Q: The site on this target, a DUF3298 domain-containing protein from Paenibacillus, mixes acidic, basic and oily side chains across helices and loops. How can a nanobody cover the oily parts without burying charges that have no partner?

A: That is the problem each substitution faces. The structures and outcomes here are model-based predictions, and none has been tested experimentally.

Q: The target sequence is: MTNKLNKTFKLHAVKATRLDKEEKKLNKNYFYVTMASVKYNAKEKLSVVYEDHVYAGGAHGMDATKSYNYDLRTGKELKLSEYVKDDTQMEKVEKSISNSLLAMYNAGVSIFEENIYDFQLDQTSEFFLYDKGIVIRFHPYEVAPYAKGFVDIKVPFSKFIK

The starting nanobody is: QVQLVESGGGLVQAGGSLRLSCAASGFTFSIYKMYWYRQAPGKEREWVAAINSDGGTTRYADSVKGRFTISRDNAKNTVYLQMNSLKPEDTAVYYCNVDIYDLGAGAEEYWGQGTQVTVSA

How do they meet?

A: Numbering runs sequentially along each chain, with no antibody scheme. The binder's Lys33, Arg59 and Lys65 face an acidic patch formed by the target's Asp87, Glu91 and Glu94. CDR2 hydrogen-bonds to the target loop carrying Asp118 and Gln120, while CDR3 reaches the target's Lys95, Leu102, Tyr105 and Tyr117. This design is the first baseline, and only an improvement replaces it.

Q: What is the predicted verdict on Ala50Leu with Asp99Asn: a help, a hindrance, or neither?

A: A large hindrance. In the baseline, Ala50 in CDR2 grazes the target's Glu91, and Asp99 in CDR3 forms a salt bridge with the target's Lys95. The variant has no reliable pose. Crowding by leucine or loss of the charge pair could contribute, but this trial cannot separate them.

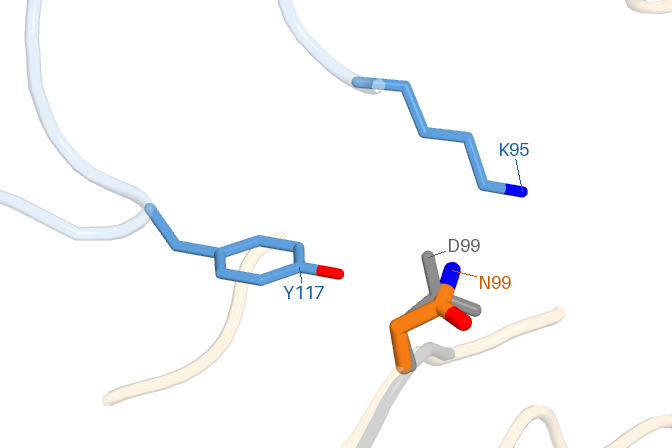
Asp99Asn near target Lys95 and Tyr117, with the variant laid onto the earlier design's pose, the old side chain gray, the new one orange and target residues blue. Dashes in these pictures mark polar contacts in a single prediction; a bond that most other predictions lack is treated as absent in the text.

Q: I need a binder at least as good as the baseline. Is Thr57Ser with Asp99Gly expected to clear that bar?

A: No, it falls far short. Thr57 in CDR2 hydrogen-bonds to the target's Gln120 in the baseline, but the variant cannot be placed with confidence. Serine keeps a hydroxyl, whereas glycine removes a side chain and may loosen CDR3. Position 99 is common to both setbacks, though neither isolates it.

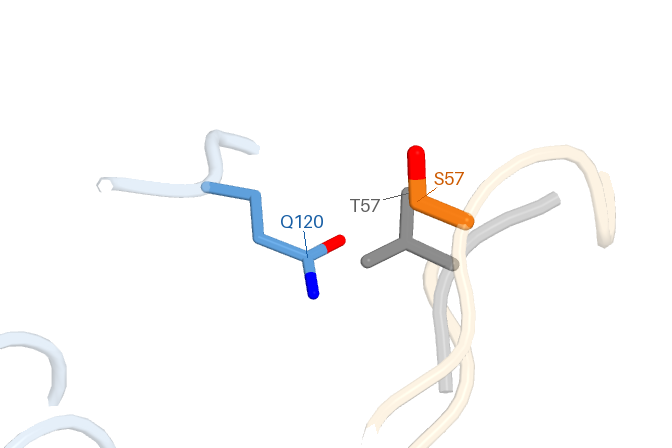
Thr57Ser beside target Gln120.

Q: Is the variant with Asp102Ser and Gly106Tyr a poorer predicted binder than the baseline?

A: No, an equivalent one. Both CDR3 positions only skim the target around its Leu102 and Asn106, before and after. They appear to sit at the rim, where even a large ring finds little to hold.

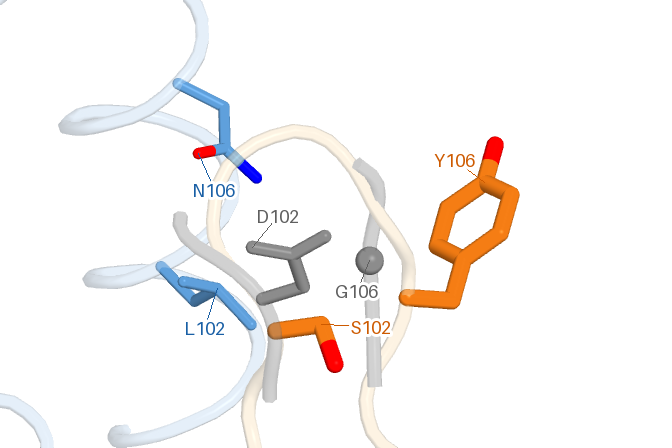
Asp102Ser and Gly106Tyr near target Leu102 and Asn106.

Q: Do Asn52Lys and Ala107Ser together help predicted binding, hinder it, or neither?

A: They help, and the pair enters the baseline. Asn52 in CDR2 hydrogen-bonds to the target's Asp118; the longer lysine bonds to that residue's backbone and lies against both it and the target's Phe119. In CDR3, Ala107 just brushes the target's Leu102, while serine rests on and hydrogen-bonds to the target's Tyr117. The binder's Ser53 also gains a backbone hydrogen bond to target Asp118. Either substitution could account for the gain.

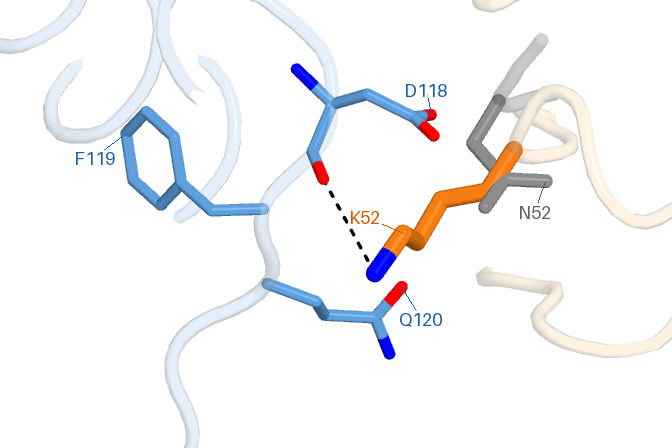
Asn52Lys among target Asp118, Phe119 and Gln120.

Q: Does Ser53Gly with Gly104Ser at least match this baseline in the predictions?

A: No, it falls short. Ser53 in CDR2 holds the target's Asp118 through side-chain and backbone hydrogen bonds, and glycine keeps no steady contact. In CDR3, serine loses the backbone hydrogen bond that Gly104 makes to the target's Asn106. The binder's Lys52 gains a salt bridge with target Asp118, apparently too little to offset the losses in both loops.

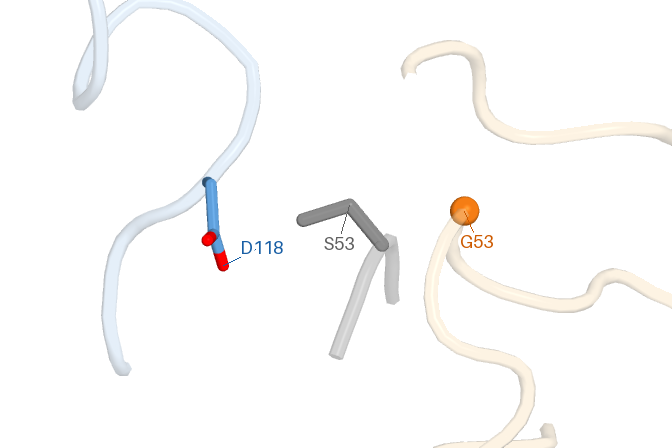
Ser53Gly beside target Asp118.

Q: Is Tyr35Phe predicted to be a poorer binder?

A: No, a better one, and it is carried forward. Either ring at this CDR1 position makes only glancing contact with the target's Glu91, so the contacts do not explain the gain. Perhaps removing the hydroxyl spares a polar group a poorly satisfied setting.

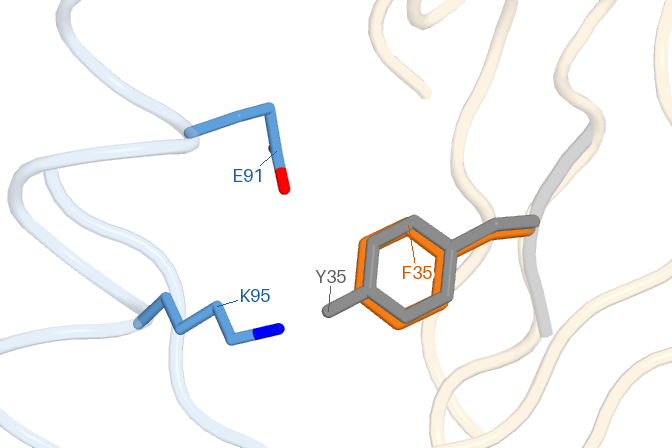
Tyr35Phe near target Glu91 and Lys95.

Q: What is the computed verdict on Tyr32Asp?

A: A large hindrance. Tyr32 in CDR1 leans against the target's Tyr117, and with aspartate no dependable pose emerges. The substitution removes an aromatic surface and puts a negative charge near the target's Asp118, both plausible costs.

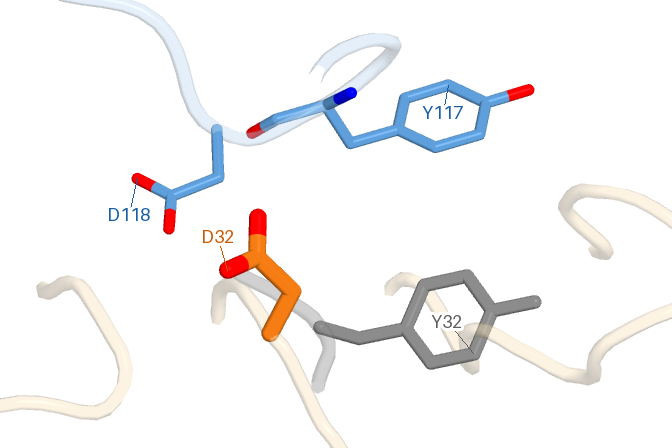
Tyr32Asp near target Tyr117 and Asp118.

Q: Is Asp99Ile with Glu109Asp expected to reach the baseline's level?

A: Yes, and it surpasses it, so both are kept. In the design they modify, Asp99 has only faint contact with the target's Lys95 and Tyr117, and the salt bridge to that lysine comes from Glu109 in CDR3. The shorter Asp109 preserves the bridge, while Ile99 settles against the lysine, whose side chain is largely hydrocarbon. One acid and one nonpolar neighbor may suit it better than two acids, though neither substitution is tested alone. Position 99 evidently need not be acidic here.

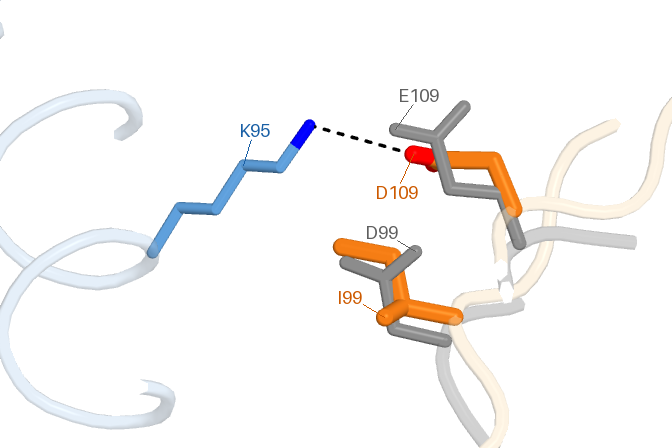
Asp99Ile and Glu109Asp around target Lys95.

Q: Is Leu103Phe a poorer binder in the modelling?

A: No, an equivalent one, so leucine stays. Leu103 in CDR3 rests on the target's Tyr105 and Glu113. Phenylalanine also reaches the target's Leu102, Ile116 and Tyr117, but the binder's Lys33 loses its contact with target Asp118. A wider footprint brings no net predicted gain.

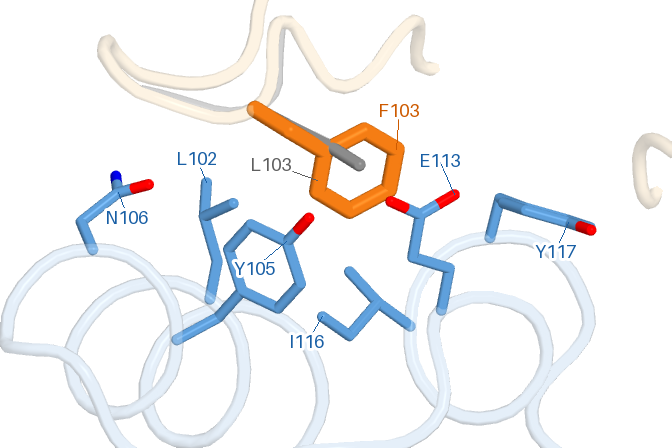
Leu103Phe amid target Leu102, Tyr105, Glu113, Ile116 and Tyr117.

Q: Are Ile31Tyr and Leu103Lys together a predicted help, a hindrance, or neither?

A: A hindrance. Ile31 in CDR1 sits against the target's Tyr117, which the bulkier tyrosine hardly reaches. Lys103 keeps leucine's contacts and adds a salt bridge to the target's Glu113, but the binder's Ala105 loses its backbone hydrogen bond to the target's Asn106. Either substitution may be responsible, and the new charge pair does not rescue the combination.

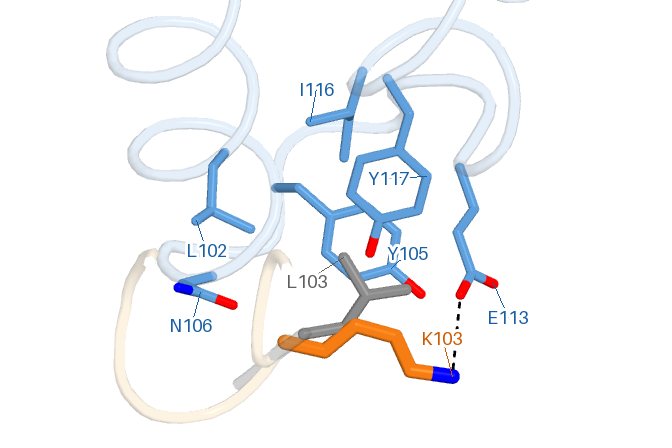
Leu103Lys near target Tyr105, Asn106 and Glu113.

Q: Does Lys52His with Gly106Phe hold the baseline's predicted level?

A: No, it falls far short. Lys52 lies along the target's Asp118 and Gln120, whereas histidine leaves the glutamine and hydrogen-bonds to the target's Glu94 and Asp118. Position 106 stays marginal. Despite some gains elsewhere, the binder's Ile31 and Tyr32 come off target Tyr117, and its Lys33 stops resting on target Asp118. That disturbance of CDR1 may be the cost, with histidine the likelier but unproven cause.

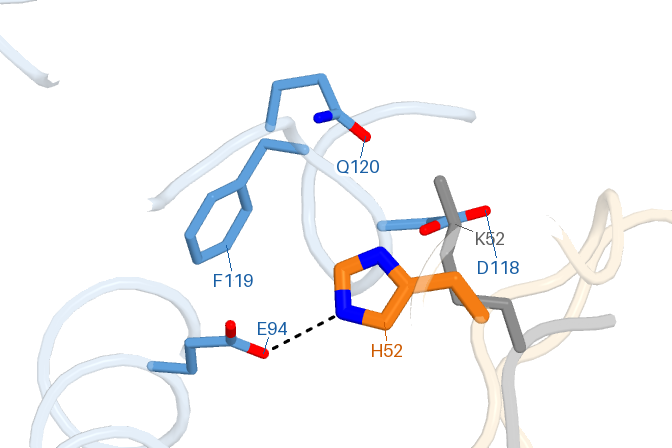
Lys52His among target Glu94, Asp118, Phe119 and Gln120.

Q: Is Leu103Met expected to bind more poorly?

A: No, about equally. Methionine keeps leucine's contacts with the target's Tyr105 and Glu113 and extends to the target's Ile116 and Tyr117. As with phenylalanine, the extra reach earns nothing, suggesting that leucine already covers what matters on this patch.

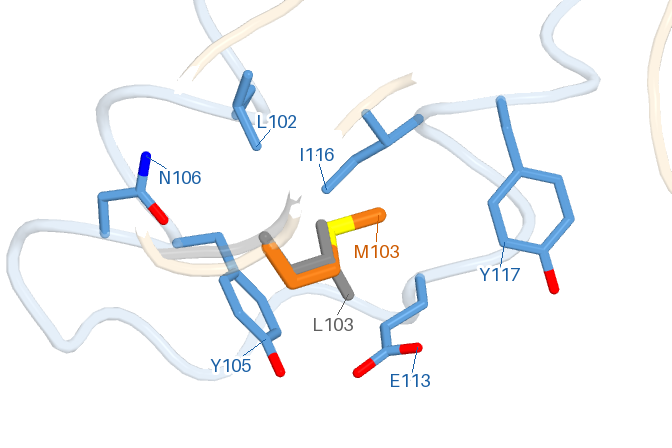
Leu103Met near target Tyr105, Glu113, Ile116 and Tyr117.

Q: How is Tyr101His predicted to affect binding?

A: It is a large hindrance. Tyr101 in CDR3 fits against the target's Ser98, Ile116 and Tyr117. Histidine keeps only the last of these, moving toward the target's Leu102 and hydrogen-bonding to the target's Glu113. The binder's Ile31, Tyr32 and Lys33 again lose contacts. The tyrosine's particular fit seems to support the seating of CDR1 as well.

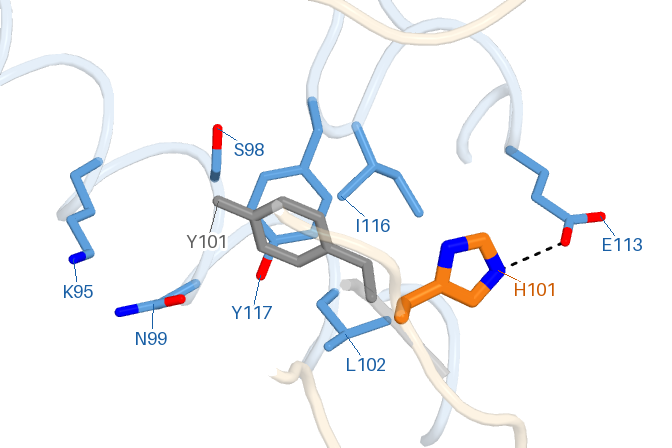
Tyr101His among target Ser98, Leu102, Glu113, Ile116 and Tyr117.

Q: Is Phe35Lys with Tyr101Trp computed to be at least as good as the baseline?

A: No, it falls far short. Lys35 turns a slight contact with the target's Glu91 into a salt bridge. Tryptophan, like histidine, touches the target's Leu102 and Tyr117 but gives up the target's Ser98 and Ile116, and the binder's Ile31, Lys33 and Ala105 lose contacts too. A misfit at 101 is plausible, but so is a penalty for sheltering a charge at 35 from water.

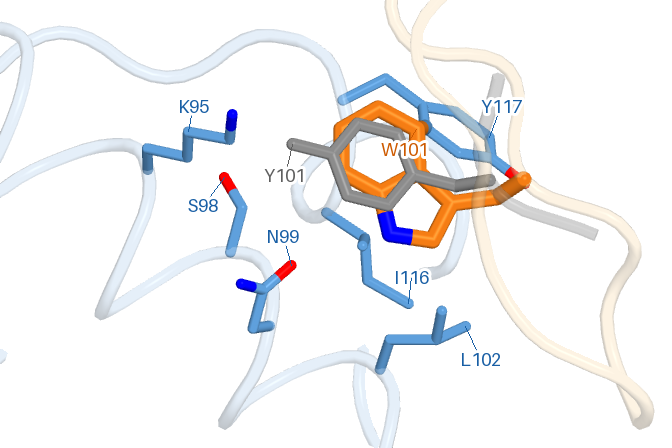
Tyr101Trp near target Ser98, Leu102, Ile116 and Tyr117.

Q: Is Arg59His a poorer predicted binder?

A: Yes, far poorer. Arg59 in CDR2 forms salt bridges with the target's Asp87 and Glu94, lies against the target's Met90 and Gln120, and hydrogen-bonds to the backbone of target Leu121. With histidine there is no trustworthy pose. Being shorter and mostly uncharged, it probably cannot tie the acidic helix to the neighboring loop.

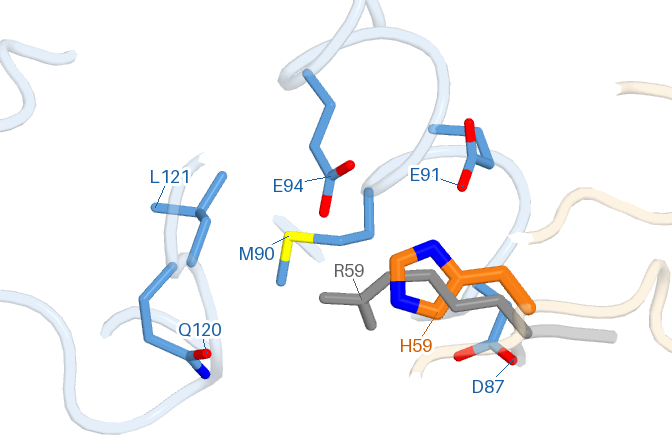
Arg59His near target Asp87, Met90, Glu94, Gln120 and Leu121.

Q: Is Gly106Tyr on its own a modelled help, a hindrance, or neither?

A: Neither, really. Glycine and tyrosine both just graze the target's Leu102. Since a ring is tolerated here, suspicion for the earlier Lys52His and Gly106Phe result falls further on the histidine.

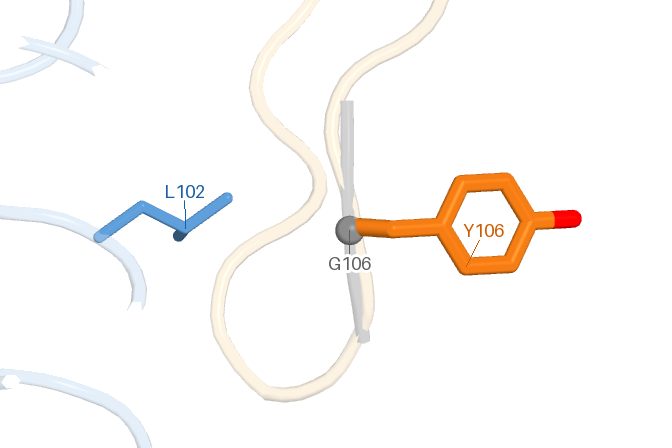
Gly106Tyr beside target Leu102.

Q: Does Lys52Thr clear the baseline's bar in the predictions?

A: Yes, it matches it, so lysine stays. Threonine largely gives up lysine's contacts with the target's Asp118 and Gln120, but neighbors appear to compensate: the binder's Ser53 closes in on that aspartate, and its Thr57 hydrogen-bonds to the glutamine. A positive charge at 52 therefore seems dispensable.

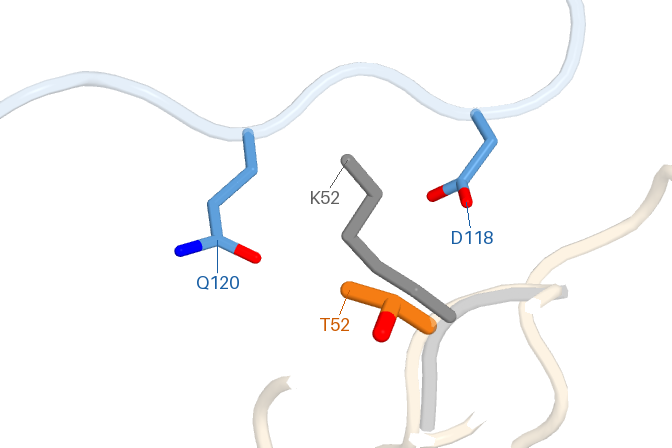
Lys52Thr near target Asp118 and Gln120.

Q: Which design is best overall?

A: The one carrying Tyr35Phe, Asn52Lys, Asp99Ile, Ala107Ser and Glu109Asp. It is predicted to bind far better than the start, with moderate confidence in its interface. Its sequence is: QVQLVESGGGLVQAGGSLRLSCAASGFTFSIYKMFWYRQAPGKEREWVAAIKSDGGTTRYADSVKGRFTISRDNAKNTVYLQMNSLKPEDTAVYYCNVIIYDLGAGSEDYWGQGTQVTVSA

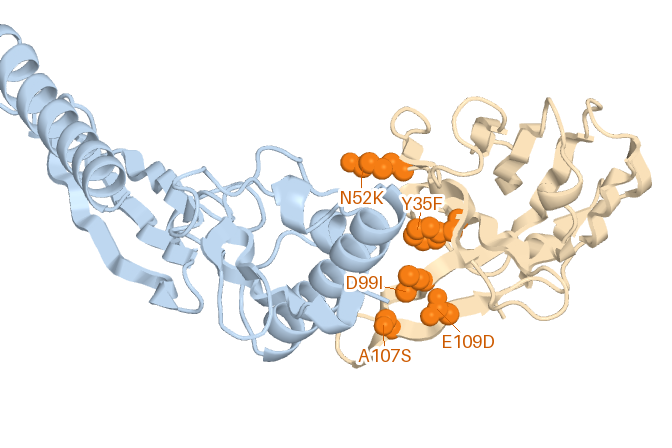
The whole final complex, with the target pale blue, the binder pale orange and the side chains that differ from the start as orange spheres.

Q: What does this target want from a binder?

A: The predictions favor a long, positive side chain, Arg59, spanning the target's Asp87 and Glu94, with the binder's Lys33 and Lys65 alongside. They favor close packing around the target's Tyr117, supplied by the binder's Tyr32 and Tyr101 with Ile31 nearby. Single substitutions at 59, 32 and 101 each bring a large predicted loss.

Phenylalanine is preferred to tyrosine at binder position 35. On evidence from paired substitutions, the target's Lys95 suits a nonpolar residue at 99 with an acid at 109, and the hydrogen bonds from the binder's Ser53 and Gly104 are worth preserving. There is more freedom at 103, which accepts leucine, methionine or phenylalanine; at 52, which accepts lysine or threonine; and at 106, which accepts glycine or tyrosine.

The predictions argue against an acid at 32, histidine at 59 or 101 and probably at 52, and buying a new salt bridge or hydrogen bond at the expense of packing around the target's Tyr117.